Side-chain replacements in a minibinder against a bacterial tyrosine phosphatase

A loop phenylalanine, followed directly by two arginines, was the landmark of this site on a protein-tyrosine-phosphatase from a Spongiibacteraceae bacterium. Every structure here, and every gain, loss or tie, was estimated by computation rather than measured.

Target: MIESILMVCAGNICRSPLAEYEMRRLAPALKVSSAGVSALIDSRVDPRVARLAESEGLDLSAHRARQIEAEMLYDHDLVIVMEPSQRDWLIQRFPQDRAKVVLLSHWSGGGSVPDPFRRSQPVYELVHRKILACCDEWRRHLQLPAMERLDGPE

Starting binder, 87 residues: MSEDEIYDEIYELKDSLPNPAARIFFSFVIYNAESDDFDAERLRKAFERVAKVFPAETKEYFEKLLDGGKITLESLIELLRFAAANQ

Computed backbone of the complex, before any changes:
């Protein structure tokens, strides 16, 4: 059973914090955290991301960016990344954790979730909608029938 | 060229790089662009991990970019254009 998720993007200020807070809202029993492969350490969420999240009822003001470390991969059941390049980089650095590294878009084709950082407002809005939709897909699939769970019937 | 058009080109060039670690490196450079207090040591360490995928001249360009005290959008797009053209 998946009980913990680490959301990963590049800077940990645009994509992974939104995914973290949305997934925690959708599934409050999950332990959800986030980090970046190239983090702007200690930075707050990007202001445009924060405004879009607020319109959904999400308050990201407590978030501070942090650099991904080996113990974070060890401490989580699932590690969700935004881009195939981030997956490939993590697997190369932490090959023992390769089985738990999956794309956020896994259930919708497995493509990249684009980096909106300092791009136009329509890009921020597109990425916002994509992340929320992907998180909802993950919530639904983590609630699969018992035969796909550890405690399924014999 | 508007700032939106500059960023569109920056991301297009970055995503054209075939090496995943090079893409991650340039994401890190993008995040530090226009900053007065970027972490040059972290950027140098990040570059060293990908240096072999670039022509030897790239190191000199990158060090000049850091020595300027601020990574401007102009210097970033110039470095990306060089990297993309020499892949």
């Amino acid at each position: 059973m998946i009980e913990s998720i680490l959301m990963v993007c590049a800077g940990n200020i645009c994509r992974s914090p939104l995914a973290e807070y949305e997934m925690r809202r959708l599934a409050p029993a999950l332990k959800v955290s986030s980090a970046g492969v190239s983090a702007l350490i200690d930075s707050r969420v990007d202001p445009r991301v924060a405004r879009l999240a607020e319109s959904e009822g999400l308050d990201l003001s407590a978030h501070r960016a942090r650099q991904i470390e080996a113990e974070m991969l060890y401490d989580h059941d699932l590690v969700i990344v935004m881009e195939p390049s981030q997956r490939d980089w993590l697997i190369q650095r932490f090959p023992q954790d390769r089985a738990k590294v999956v794309l956020l878009s896994h259930w919708s084709g497995g493509g990249s979730v684009p980096d909106p950082f300092r791009r136009s407002q329509p890009v921020y809005e597109l990425v916002h909608r994509k992340i929320l939709a992907c998180c909802d897909e993950w919530r639904r699939h983590l609630q699969l029938p018992a035969m796909e769970r550890l405690d399924g019937p014999e | 060229m508007s700032e939106d058009e500059i960023y569109d080109e920056i991301y297009e060039l970055k995503d054209s790089l075939p090496n995943p670690a090079a893409r991650i490196f340039f994401s890190f450079v993008i995040y530090n662009a226009e900053s007065d207090d970027f972490d040059a040591e972290r950027l140098r360490k990040a570059f060293e991990r990908v240096a072999k995928v670039f022509p030897a001249e790239t190191k000199e360009y990158f060090e000049k970019l850091l020595d300027g005290g601020k990574i401007t959008l102009e210097s970033l797009i110039e470095l990306l254009r060089f990297a993309a053209a020499n892949q």

The binder's first helix lay along that loop, at target Phe117, Arg118 and Arg119. Its second helix reached target Ala10, Ser38 and Trp89, and its third met target Ala39 and Ile41. Residues below belong to the binder unless marked as the target's.

1. Let's talk about tyrosine 11 to lysine, proline 20 to aspartate and alanine 33 to glycine. Together they badly hurt predicted binding, and no reliable complex emerged. Tyr11 had rested against target Asp115 and Arg119, and Pro20 against target Ser85 and Asp88, so both new charges may have met repulsion.

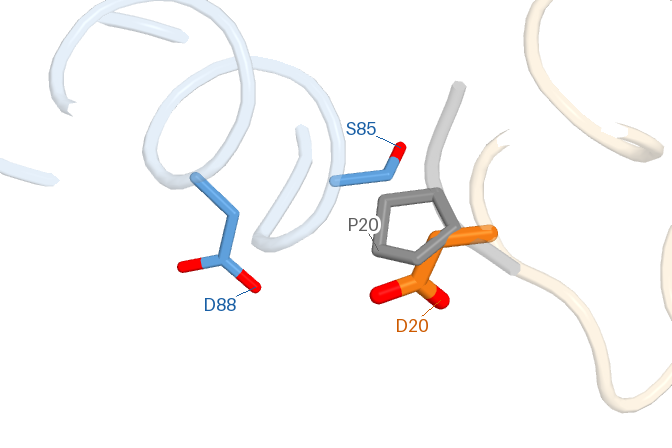
Proline 20 to aspartate, overlaid on the earlier pose near target Ser85 and Asp88, with the old side chain gray, the new one orange and target residues blue. Here and below, any dashes link polar atoms that lie close in one sampled model; some don't hold up in repeat predictions, and the text doesn't count them.

2. With serine 27 to asparagine, phenylalanine 28 to lysine and glutamate 34 to phenylalanine, the binder was predicted to rank far below the running best. Asn27 gained contact with target Ala10, Lys28 still met target Ser38, and the Phe34 backbone hydrogen-bonded to target Arg118. However, Tyr31 lost its hydrogen bond to target Gly11, suggesting a less well seated second helix.

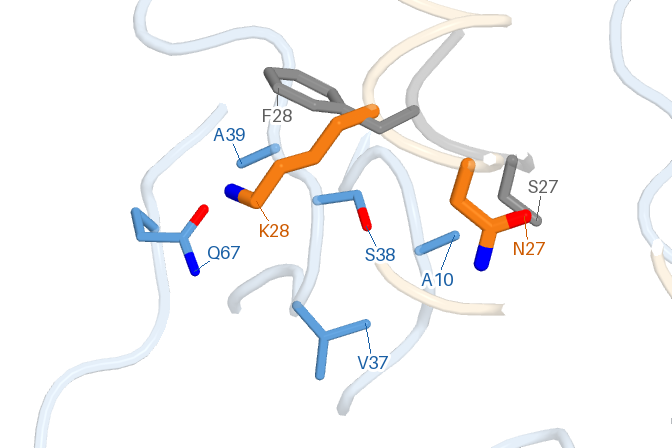
Phenylalanine 28 to lysine and serine 27 to asparagine, with target Ala10 and Ser38.

3. Summary for tyrosine 11 to tryptophan, proline 20 to tryptophan and serine 27 to lysine: a large predicted setback. The variant could not be placed with confidence. The bulky rings may have crowded target Arg119 and Ser85, which Tyr11 and Pro20 had respectively touched.

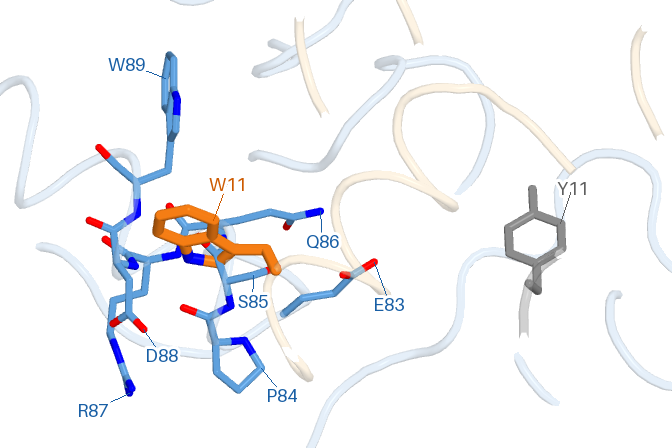
Tyrosine 11 to tryptophan, overlaid on the earlier pose, with target Glu83 through Trp89.

4. The interaction made by the variant with phenylalanine 28 to tryptophan, isoleucine 30 to methionine and arginine 49 to aspartate roughly kept the computed strength of the running best. Trp28 stayed against target Ser38, and Asp49 turned a like-charge pairing with target Arg93 into a salt bridge. Met30 only grazed target Phe117, where isoleucine had packed, so gain and loss may have cancelled. The starting design was retained.

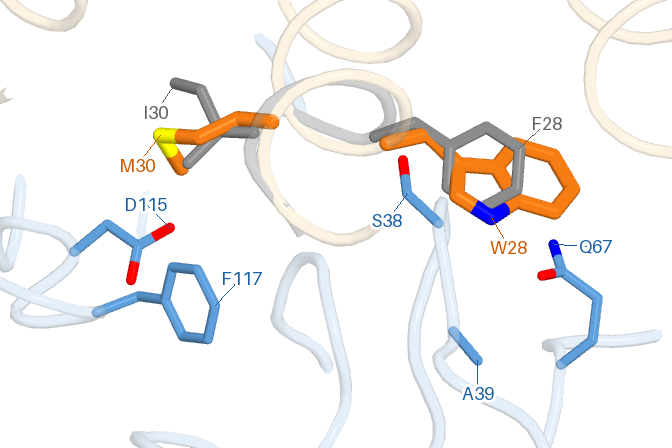
Phenylalanine 28 to tryptophan and isoleucine 30 to methionine, with target Ser38 and Phe117.

5. With aspartate 4 to glutamate, proline 20 to alanine and serine 27 to aspartate, the modelled binder held the target more firmly. Glu4, one methylene longer, kept contact with target Ser120 while reaching target Arg119 and forming a salt bridge with target Arg48. That plausibly outweighed Ala20 losing target Asp88 and Asp27 sitting near the target's acidic Glu83 and Asp115. All three replacements were carried forward.

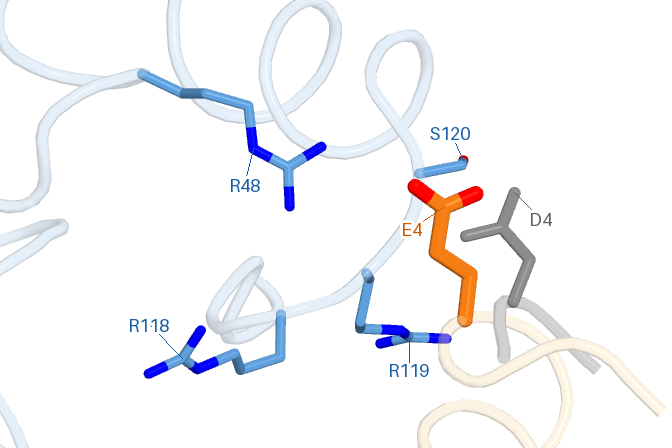
Aspartate 4 to glutamate, with target Arg48, Arg119 and Ser120.

6. Swapped into the running best, glutamate 4 to aspartate, tyrosine 11 to leucine and arginine 42 to leucine severely impaired predicted binding. Asp4 paired with target Arg119 instead of target Arg48. Leu11 kept little of the ring's packing, and Leu42, in the third helix, lost arginine's hydrogen bonds to target Ala39 and Gln67. Several anchors probably weakened at once.

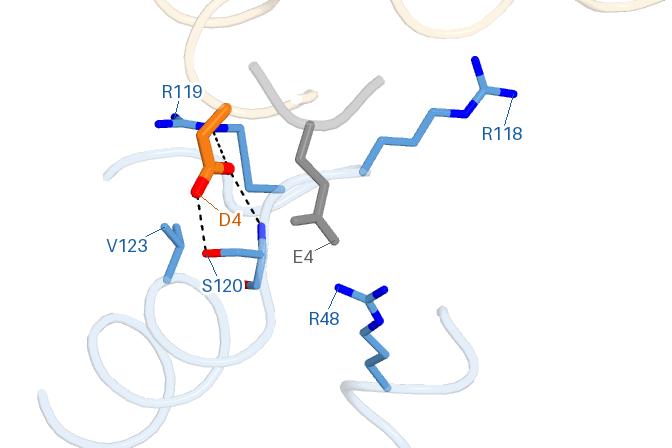
Glutamate 4 to aspartate, with target Arg48, Arg119 and Ser120.

7. Let's turn to isoleucine 6 to lysine, tyrosine 11 to phenylalanine and arginine 23 to glutamine. They helped predicted binding. Phe11 gave up a hydrogen bond to the backbone of target Phe117 but packed against that residue, as Tyr7 now did too. Gln23 added a hydrogen bond to target Ser85, while position 6 stayed out of contact. Either the aromatic packing or the new bond could explain the gain, and all three replacements joined the running best.

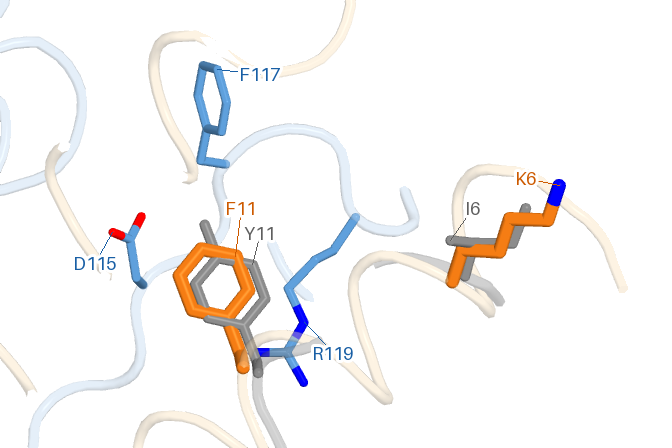
Tyrosine 11 to phenylalanine and isoleucine 6 to lysine, with target Asp115, Phe117 and Arg119.

8. With alanine 21 to aspartate, tyrosine 31 to leucine and glutamate 57 to lysine, the binder was expected to rank alongside the running best. Leu31 lost the hydrogen bonds to target Gly11 and Asp115 but preserved nonpolar contact with target Ala10, Leu40 and Phe117. Asp21 formed a salt bridge with target Arg93, perhaps compensating, and Lys57 made no lasting contact. None was kept.

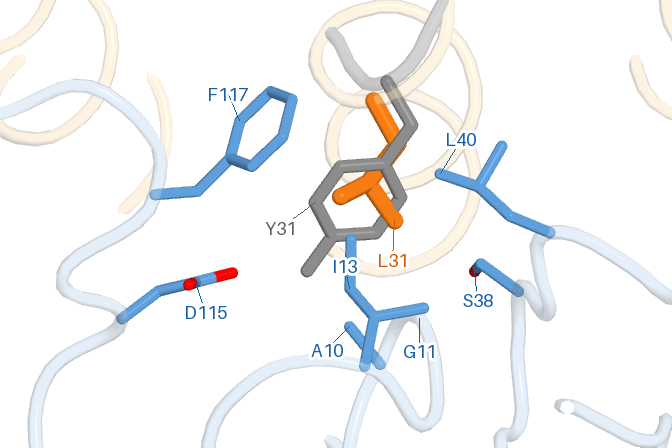
Tyrosine 31 to leucine, with target Ala10, Gly11, Leu40 and Phe117.

9. Summary for alanine 20 to arginine, alanine 33 to valine and arginine 42 to tyrosine: a major computed setback. Arg20 paired with target Asp88 but also approached the positive target Arg87, and Gln23 lost its hydrogen bond to target Ser85. Neither Val33 nor Tyr42 engaged the target steadily, so losing Arg42 may have contributed.

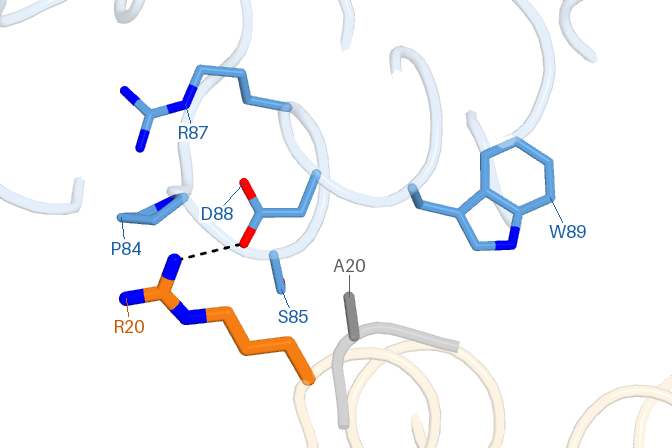
Alanine 20 to arginine, with target Ser85, Arg87 and Asp88.

10. The interaction made with alanine 21 to aspartate, tyrosine 31 to leucine and phenylalanine 38 to proline about matched the predicted strength of the running best, which stayed in place. Asp21 and Leu31 repeated their contacts from trial 8, and loop position 38 lay off the interface before and after. The Tyr31 hydroxyl again seemed dispensable, at least with Asp21 present.

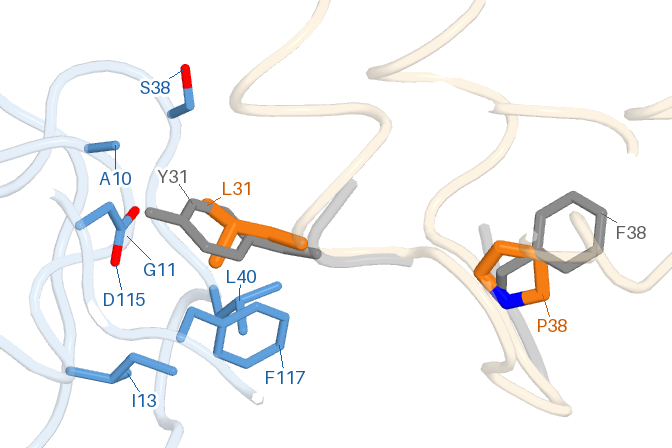
Tyrosine 31 to leucine and phenylalanine 38 to proline, with target Gly11, Leu40 and Phe117.

11. With glutamate 4 to tyrosine, phenylalanine 11 to threonine and alanine 21 to tryptophan, the modelled binder held the target far less firmly. Tyr4 lacked the charge to pair with target Arg48, and the small Thr11 no longer reached target Asp115 or Phe117. New packing by Trp21 against target Trp89 and Arg93 apparently could not cover those losses.

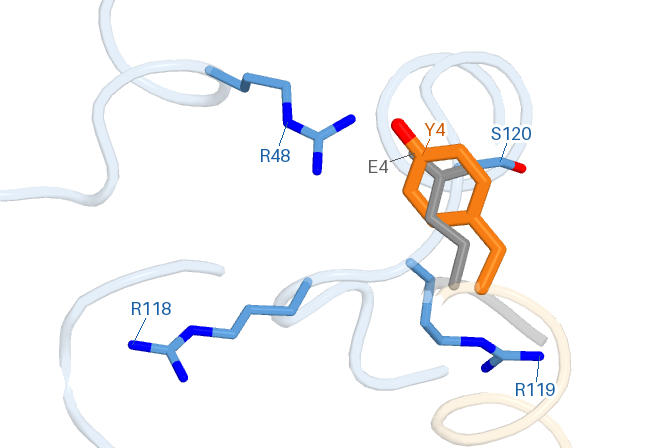
Glutamate 4 to tyrosine, with target Arg48, Arg119 and Ser120.

12. Swapped into the running best, glutamate 4 to aspartate, alanine 20 to methionine and glutamine 23 to tyrosine sharply impaired expected binding. Asp4 lost the bridge to target Arg48, and Met20 traded target Ser85 for target Asp88. Tyr23 hydrogen-bonded to target Glu83 instead of target Ser85, possibly displacing Lys14, whose salt bridge to that glutamate disappeared.

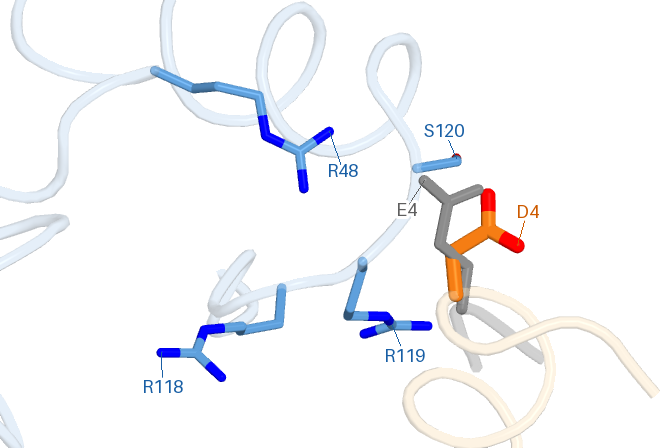
Glutamate 4 to aspartate, with target Arg48 and Arg118 through Ser120.

13. Let's talk about glutamate 4 to serine, phenylalanine 11 to aspartate and arginine 42 to valine. They greatly hurt predicted binding. Ser4 and Val42 fell out of contact. Asp11 exchanged the ring's packing for a salt bridge with target Arg119, but Asp8 lost its own bridge to that arginine, so the new pair probably added little.

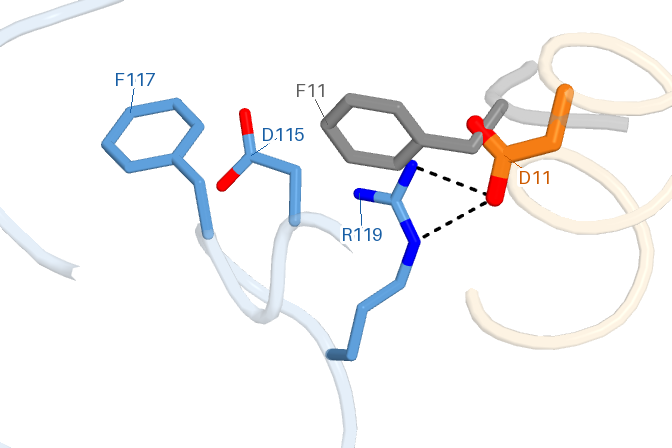
Phenylalanine 11 to aspartate, with target Asp115, Phe117 and Arg119.

14. With aspartate 27 to glutamate, tyrosine 31 to arginine and arginine 49 to glutamate, the binder was predicted to rank below the running best. Glu27 kept the same acidic neighbors, and Glu49 paired with target Arg93. Arg31 bridged to target Asp115 but left target Ala10 and Gly11 and approached target Arg15, suggesting that this spot preferred an uncharged occupant.

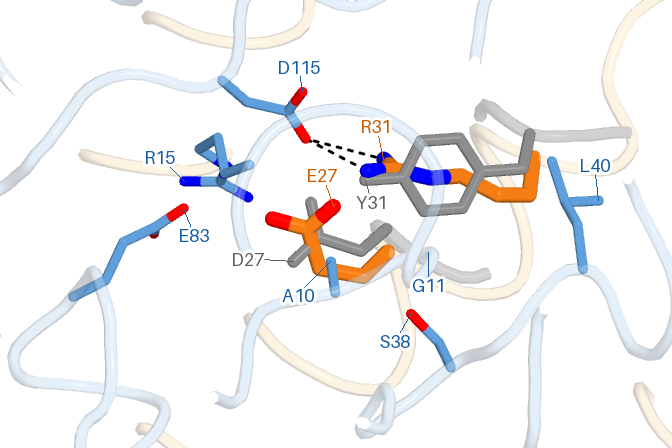
Tyrosine 31 to arginine and aspartate 27 to glutamate, with target Arg15, Glu83 and Asp115.

15. Summary for aspartate 8 to asparagine, lysine 14 to glutamine and isoleucine 30 to phenylalanine: a steep predicted setback. With no dependable pose, the cause remained uncertain. The neutral amides could not preserve the salt bridges to target Arg119 and Glu83, and Phe30 may have crowded target Phe117.

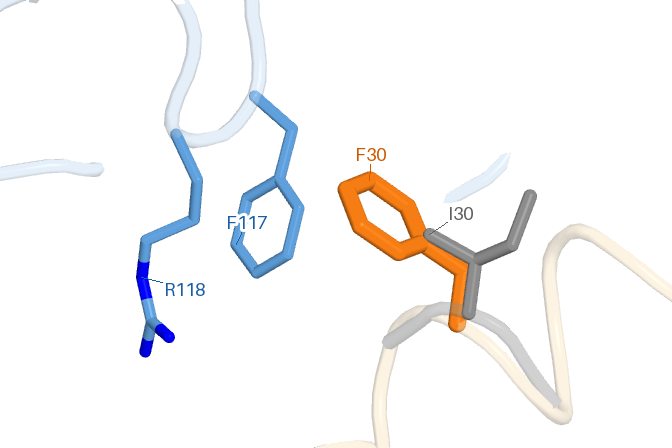
Isoleucine 30 to phenylalanine, overlaid on the earlier pose, with target Phe117 and Arg118.

The best design overall came from trial 7. It carried Glu4, Ala20 and Asp27 from trial 5, plus Lys6, Phe11 and Gln23, and was predicted to bind better than the start, with a confidently modelled interface.

Final binder: MSEEEKYDEIFELKDSLPNAAAQIFFDFVIYNAESDDFDAERLRKAFERVAKVFPAETKEYFEKLLDGGKITLESLIELLRFAAANQ

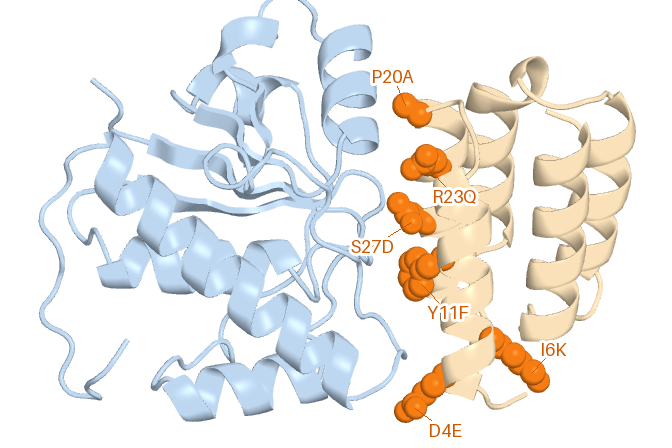
The final complex, with the target pale blue, the binder pale orange and side chains differing from the start as orange spheres.

Because replacements always came in groups, the preferences at single positions remained inferences. On the first helix, the predictions favored glutamate at 4 to reach target Arg48, an acid at 8 for target Arg119, a base at 14 for target Glu83, and the rings of Tyr7 and Phe11 against target Phe117. On the second, they favored a small residue at 20, glutamine at 23 for target Ser85, and hydrophobic side chains at 24, 28, 30 and 31, with tyrosine or leucine serving at 31. Asp27 was accommodated despite its acidic neighbors, which the contacts did not explain. On the third helix, they favored keeping Arg42 against the backbone of target Ala39.

The predictions argued against nonaromatic residues or tryptophan at 11, bulk or charge at 20, and arginine at 31. Salt bridges to target Arg93 formed readily, but no variant carrying one improved predicted binding.